Substitutions in a minibinder against an archaeal acetyltransferase

The target was the ribosomal protein S18-alanine N-acetyltransferase of a Candidatus Bathyarchaeota archaeon, or possibly one domain of it. Its site spanned helices, strands and loops, mixing aromatic side chains with several glutamates.

Target sequence: MMQSDLNLLRIVKCQGRHIREVCDIEYKSFSNPFPEEYLIELFRMFPETFLVAELDGQTVGYLVASISGRRAHIISLAVDEKFRGRHVGSILLQTIIDNLKVNGVEEILLEVRLDNIAARRLYEKFGFEAAGDLRGYYEDGGDAALYRLRIY

Starting binder, 65 residues: MERRAVFLIKKKLKKKMKINGDSSSYEEIQAVFVRLLLAFLQLFQSGKVDEDNIEEVVDELVERQ

The two are predicted to dock like this:
């Protein structure tokens, strides 16, 4: 019997009780964070594709994706820095891909900093392919890569 | 696209407020920012925004304020 059963990582759909913690993670993760009111509206619009990672009752990461027809866009993926290196991002990403496939999505798009080698490797491991460069995309003048995953 | 919109809306809204003389409170500016992000989300969901036109779309949204 493993005591680690009390510390299981779970991916669940976001609920109202998670929003404050999601906002905290968002503000710690991004220089231009989404306001809480916007996160609430994303939750209302995309309840099936707004995912939260829980560990021992604590929110440790989140992912929200939009769907338009057969195309989806990963709007945000963030993991609390204290819990990085524990596969939270990978599990969130796998879960959203599976959910989007069930929702009839045929392609998933995202943007990632060109210099974020670790994130790009993660996306490429899941089958995302570079689909373009977006110059001056971020506030600090940093460039983004556009990535696309086609879902068979 | 939404990250880009946050940056663009903040940048262009700040510029507009500077030109018009800034008498607005932080709360008033934040409310406008959220409204513009929501308007952007609606246009994005309707397929009216892409990487080629996003700056024009944001310019138009900010100008209406």
């Amino acid at each position: 019997m493993m005591q680690s059963d009390l510390n299981l990582l779970r991916i669940v759909k976001c609920q109202g009780r998670h929003i404050r913690e999601v906002c905290d993670i968002e503000y710690k993760s991004f220089s231009n964070p989404f306001p809480e009111e916007y996160l609430i509206e994303l939750f209302r619009m995309f309840p099936e594709t707004f995912l939260v990672a829980e560990l021992d009752g604590q929110t440790v990461g989140y992912l929200v994706a939009s769907i338009s027809g057969r195309r989806a866009h990963i709007i945000s993926l963030a993991v609390d820095e204290k819990f990085r290196g524990r596969h939270v991002g990978s599990i969130l990403l796998q879960t959203i891909i599976d959910n989007l496939k069930v929702n009839g999505v045929e392609e998933i798009l995202l943007e990632v900093r060109l210099d974020n080698i670790a994130a790009r490797r993660l996306y490429e491991k899941f089958g995302f392919e570079a689909a373009g460069d977006l110059r001056g995309y971020y506030e600090d003048g940093g460039d983004a890569a556009l990535y696309r995953l086609r879902i068979y | 696209m939404e990250r880009r919109a946050v940056f663009l809306i903040k940048k262009k809204l700040k510029k507009k407020m500077k030109i018009n003389g800034d008498s607005s409170s932080y709360e008033e500016i934040q409310a406008v920012f959220v409204r513009l992000l929501l308007a952007f989300l609606q246009l994005f969901q309707s397929g009216k925004v892409d990487e080629d036109n996003i700056e024009e779309v944001v310019d138009e949204l900010v100008e209406r304020q």

The binder engaged the site mainly through its first two helices. All structures and outcomes here were computed, with predictions standing in for measured affinities. Each step modified the template, meaning the best design up to that point.

The first step was L38V in the binder's second helix, where leucine lay against target Y38 and E41. Basically, it pushed predicted binding upward, and the variant became the template. Valine touched the same residues, so the contacts did not explain the gain, though a shorter side chain may have fitted more easily.

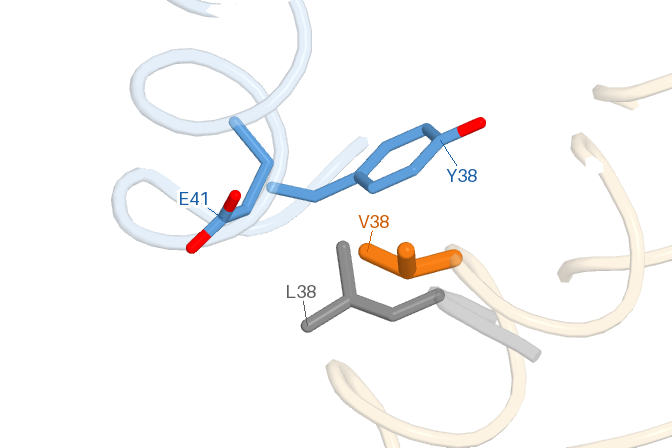
L38V beside target Y38 and E41, with the old side chain gray, the new one orange and target residues blue. Dashes in these pictures mark polar contacts in a single prediction; the description keeps to bonds found in a majority of the models.

F7A shortened a first-helix residue that rested on target E139. Per the predictions, it appeared neutral and was not kept. Alanine still reached E139, although binder R4 lost its hydrogen bond to the target G136 backbone. The ring apparently contributed little.

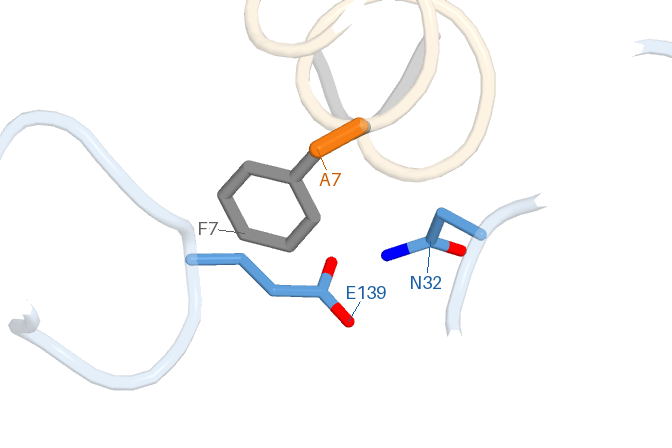
F7A with target N32 and E139.

Q45D altered a second-helix glutamine that touched target F46, hydrogen-bonded to the target I67 backbone, and bonded through its own backbone to target S68. Under Q45D, predicted affinity went down, so glutamine stayed. Aspartate kept only the S68 bond. The cost could have come from the lost contacts or from placing a charge beside a hydrophobic patch.

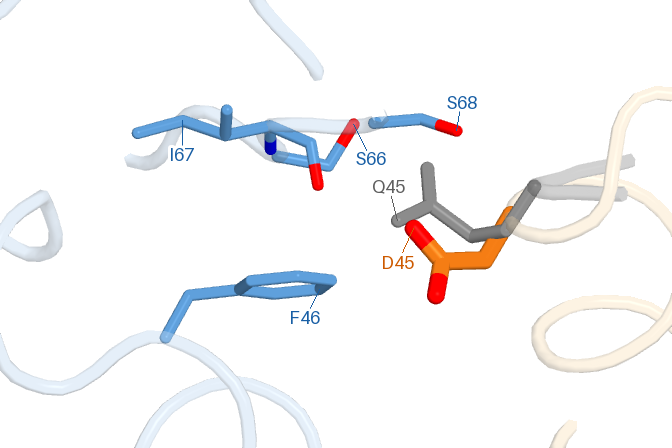
Q45D with target F46, S66, I67 and S68.

Next came K10R in the first helix, where lysine hydrogen-bonded to target N32. Carrying it, the binder formed a modelled interaction about as strong as that of the template, which stood unchanged. Arginine preserved the bond and added one to the target P33 backbone, without evident benefit.

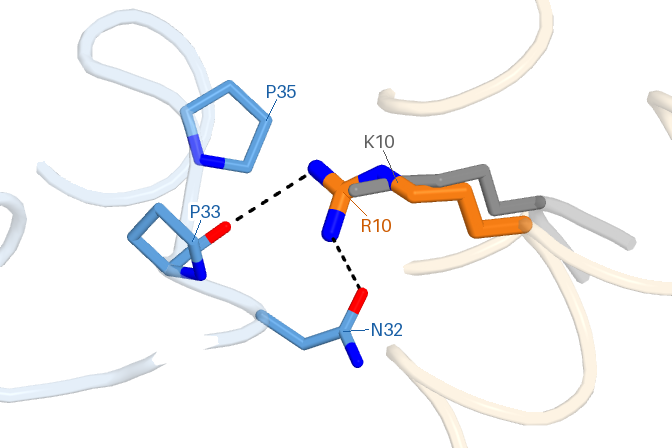
K10R with target N32, P33 and P35.

V34N, L41M and Q45F arrived together in the second helix. The valine had touched target P35, E37 and Y38, the leucine target M45 and F46, and the glutamine target F46, I67 and S68. The trio pushed predicted binding sharply downward and was dropped. Asparagine contacted only target E37, methionine lay along target Y38, E41, L42 and M45, and phenylalanine met target L42, M45, F46 and I75. Binder R4 and K10 lost their hydrogen bonds, so the added bulk may have shifted the binder, but no single substitution could be blamed.

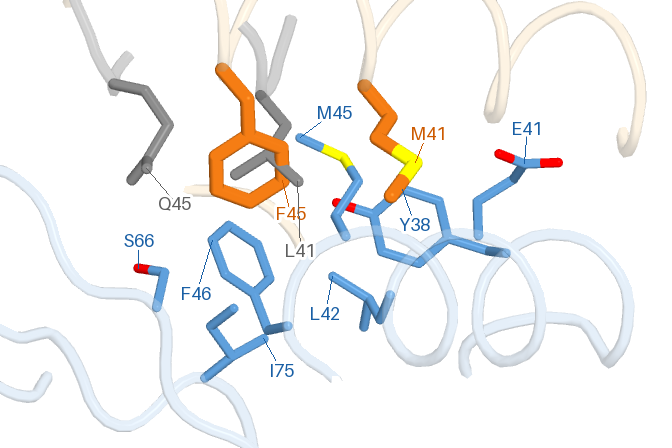
Q45F and L41M among target Y38, L42, M45, F46 and I75.

Another step combined K10L, F33M and L41P, at positions that had contacted target N32, target P35, and target M45 and F46, respectively. Per the run, the set appeared to compromise predicted binding severely, and it was discarded. The binder could not be placed reliably. Proline lacks the amide hydrogen a helix needs, making it a plausible culprit, though its effect was not isolated.

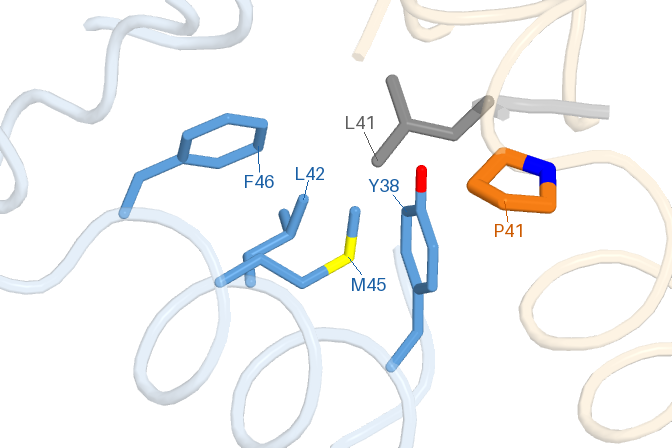
L41P, overlaid on the template's pose, with target Y38, L42, M45 and F46.

F7T returned to the phenylalanine lying on target E139. Under this substitution, computed affinity held steady, and the template was retained. Threonine maintained that contact and hydrogen-bonded to target N32. Together with alanine, it suggested a position tolerant of smaller side chains.

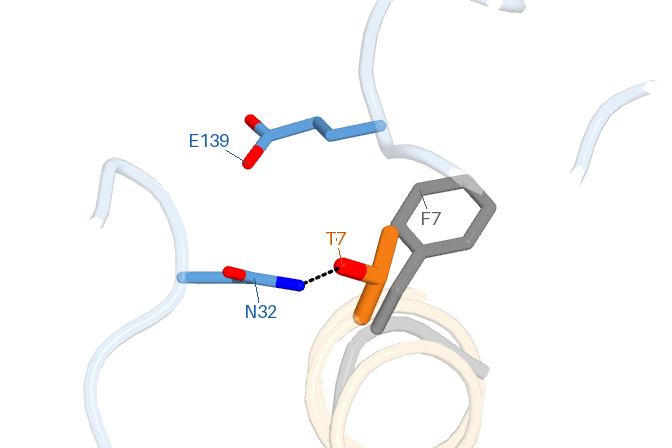
F7T with target N32 and E139.

Q45V again replaced the glutamine engaging target F46, I67 and S68. With valine, the predicted interaction roughly matched the template's, and glutamine remained. Like aspartate, valine kept only the backbone bond to S68. The glutamine's side-chain contacts thus looked dispensable, and aspartate's penalty more likely arose from its charge.

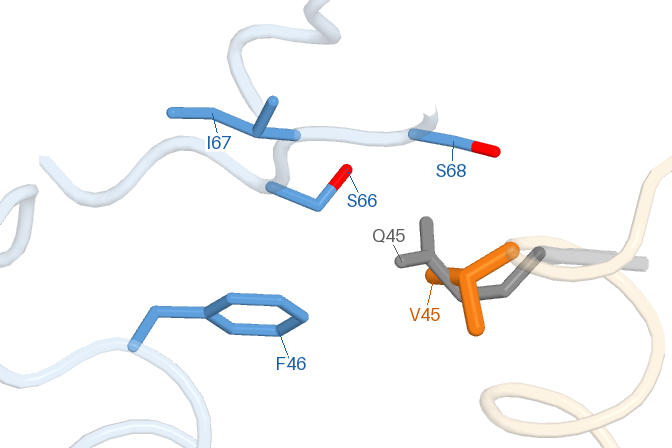
Q45V with target F46, S66, I67 and S68.

R3Q changed a first-helix arginine that formed a salt bridge with target E26, lay against target F30 and F34, and hydrogen-bonded to target S76. It drove predicted binding far downward and was rejected. No dependable binding geometry emerged. Glutamine, shorter and uncharged, probably could not both span the aromatic rings and pair with the glutamate.

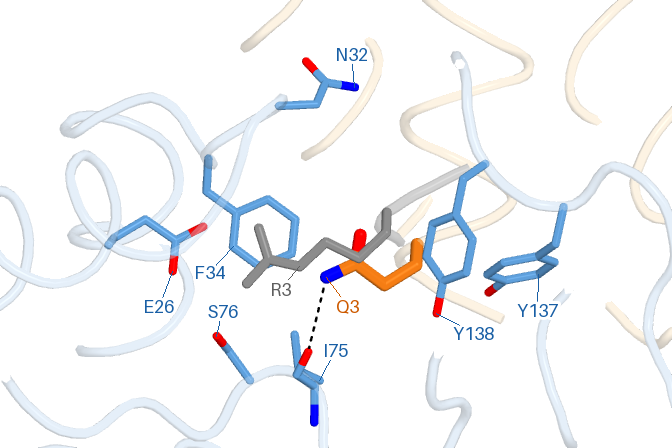
R3Q with target residues including E26, F34 and S76.

R3F, R4L and F7Y then changed that same arginine, its neighbour bonded to the backbone of target G136 and Y137, and the ring on target E139. In the modelling, they appeared to weaken binding greatly, and none was kept. There was no trustworthy placement from which to read contacts. Given R3Q, losing binder R3 may have been enough.

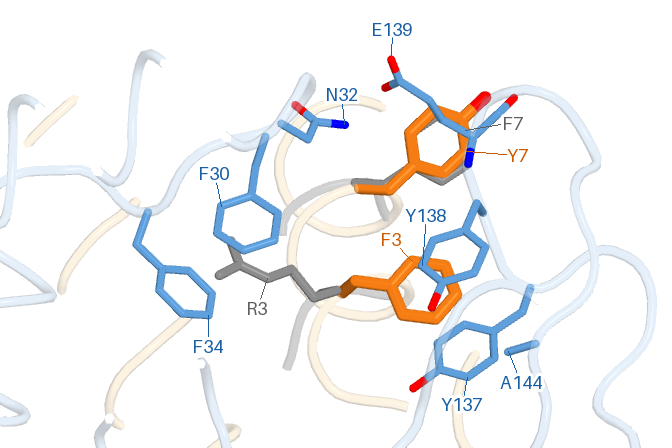
R3F and F7Y, overlaid on the template's pose, near target F30, F34, Y137, Y138 and E139.

L37N put a polar amide in the second helix, where leucine covered target P35 and Y38. Under L37N, expected affinity fell, so leucine stayed. Asparagine reached only Y38, while binder E2 and V6 lost touch with target F34 and N32, respectively. The proline and tyrosine rings probably needed a nonpolar partner.

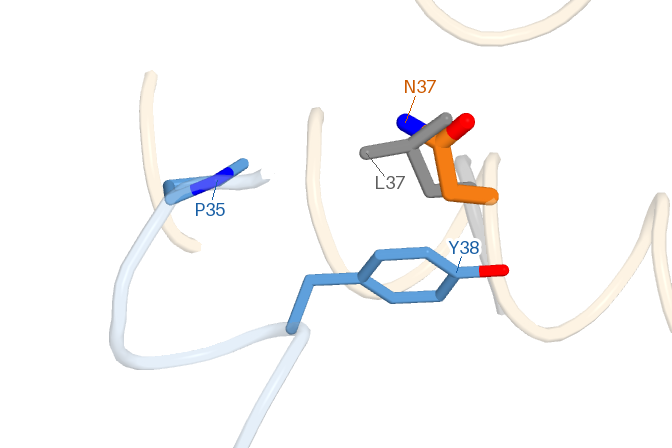
L37N with target P35 and Y38.

E2F replaced a first-helix glutamate that sat against target F34 and I75 and hydrogen-bonded to target H73. Carrying it, the binder formed a stronger predicted interaction than the template and took its place. Phenylalanine gave up the hydrogen bond but nestled against all three residues, a largely hydrophobic setting that presumably suited a ring better than a carboxylate. Elsewhere, binder E51 gained a hydrogen bond to target Y137 but came near the like charge of target E111.

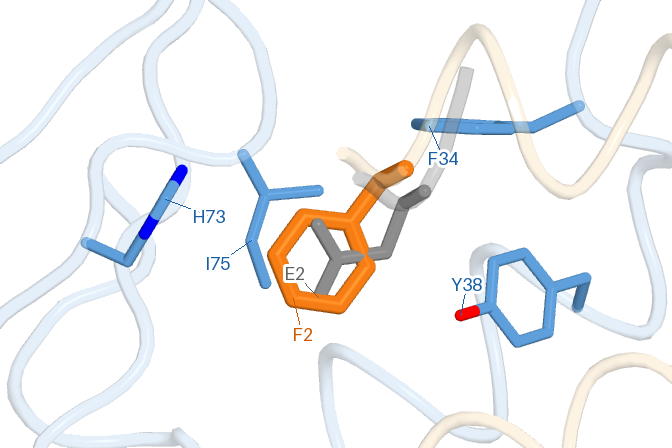
E2F with target F34, Y38, H73 and I75.

K10Y exchanged the lysine bonded to target N32 for an aromatic residue. Basically, it sent computed binding steeply downward, and lysine was retained. Tyrosine found no lasting contact, and binder E51 lost its hold on target Y137. Since arginine had been tolerated, the position seemed to prefer a flexible, positively charged hydrogen-bond donor.

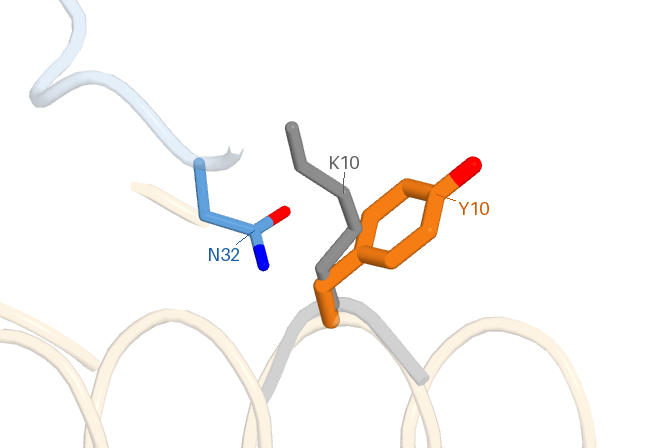
K10Y with target N32.

L41T, E51H and R64N came as a group. The leucine had touched target Y38, L42, M45 and F46, the loop glutamate had contacted target L134 and Y137 near E111, and the third-helix arginine had no consistent target partner. Per the run, the group appeared to boost predicted binding, and all three entered the template. Threonine hydrogen-bonded to target Y38 while still touching M45 and F46. Histidine hydrogen-bonded to target E111 and lay against L134 and Y137, while asparagine stayed unengaged. Relief of charge repulsion was an attractive explanation, but the contributions could not be separated.

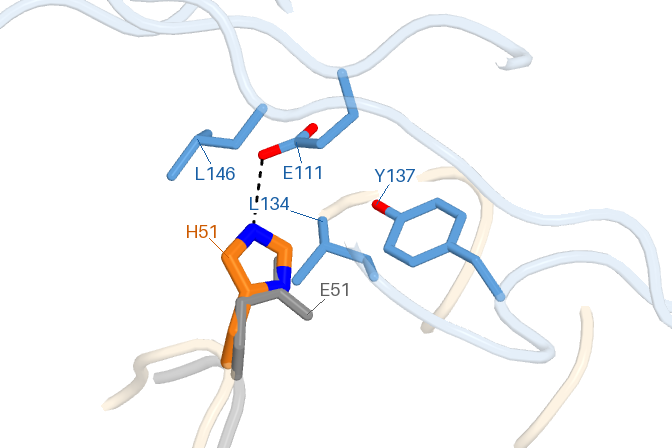
E51H with target E111, L134, Y137 and L146.

R4E reversed the charge of the first-helix arginine that leaned on target Y137 and bonded to the backbone there and at G136. Under R4E, modelled affinity held steady, and the substitution was not adopted. Glutamate still touched Y137 but made neither hydrogen bond, suggesting that those bonds added little.

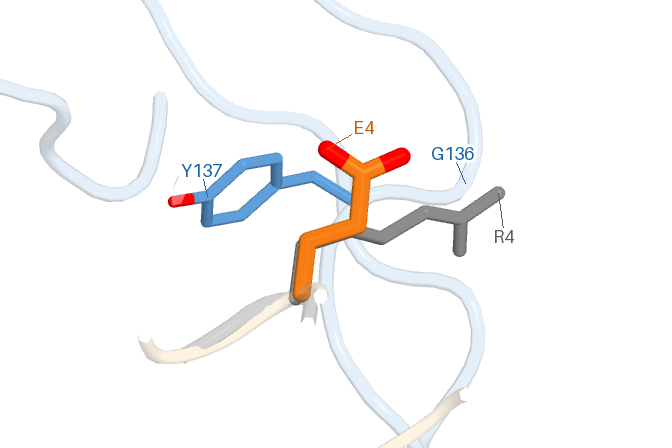
R4E with target G136 and Y137.

S46Q lengthened a second-helix serine that had no persistent target contact. Carrying it, the binder about equalled the template in predicted strength, and serine stayed. Glutamine found no partner either, and the loss of a hydrogen bond between binder Q45 and target S66 had no apparent cost.

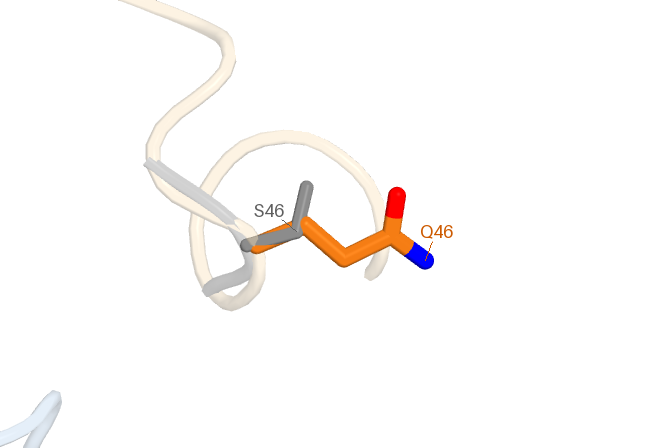
S46Q, with no target residue near enough to be drawn.

N20E, S25T and Q45M combined two positions lacking stable target contacts, in the first helix and a loop, with the glutamine engaging target F46, S66, I67 and S68. Together they moved predicted binding essentially nowhere and were left out. Methionine touched F46 and S68 and kept the backbone bond, while the other two remained unengaged. This fitted a tolerance for some uncharged replacements at binder position 45.

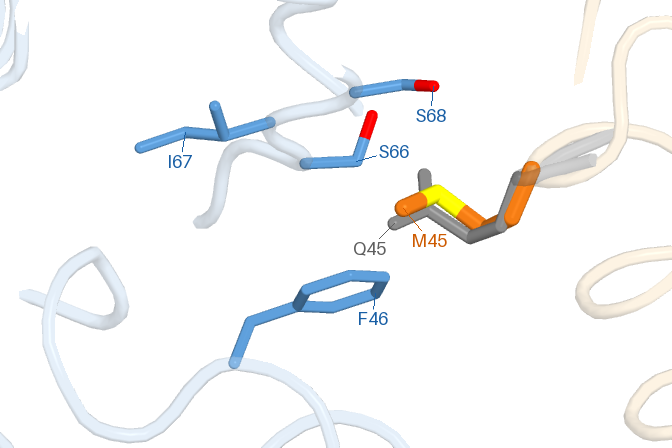
Q45M with target F46, S66, I67 and S68.

The best design overall carried E2F, L38V, L41T, E51H and R64N. It was predicted to bind far better than the starting binder, with a confidently modelled interface.

Final binder: MFRRAVFLIKKKLKKKMKINGDSSSYEEIQAVFVRLLVAFTQLFQSGKVDHDNIEEVVDELVENQ

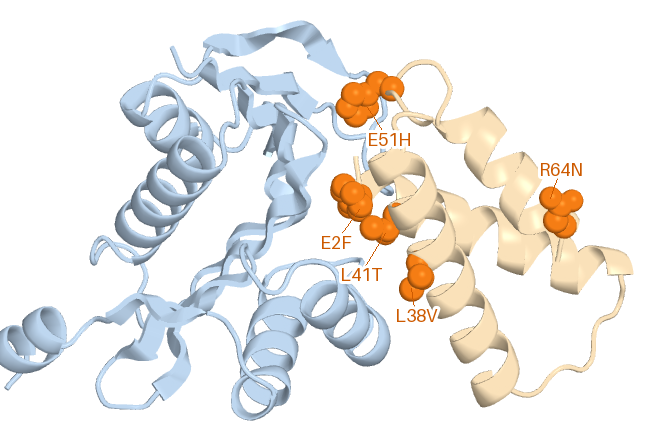
The whole final complex, with the target pale blue, the binder pale orange and side chains that differ from the start as orange spheres.

In the binder's first helix, the predictions favored an aromatic ring at position 2 against target F34, H73 and I75, arginine at 3 reaching target E26, and lysine or arginine at 10 for target N32. In the second helix they favored nonpolar leucine at 37 and compact valine at 38 around target Y38. Threonine at 41 and histidine at 51, hydrogen-bonding to target Y38 and E111, were supported only as a group with R64N. Binder positions 4, 7 and 46 tolerated the single substitutions tried, and 45 accepted glutamine, valine or, in combination, methionine. The predictions argued against giving up binder R3, and against tyrosine at 10, asparagine at 37 or a negative charge at 45, and less certainly against proline at 41 or a bulky ring at 45.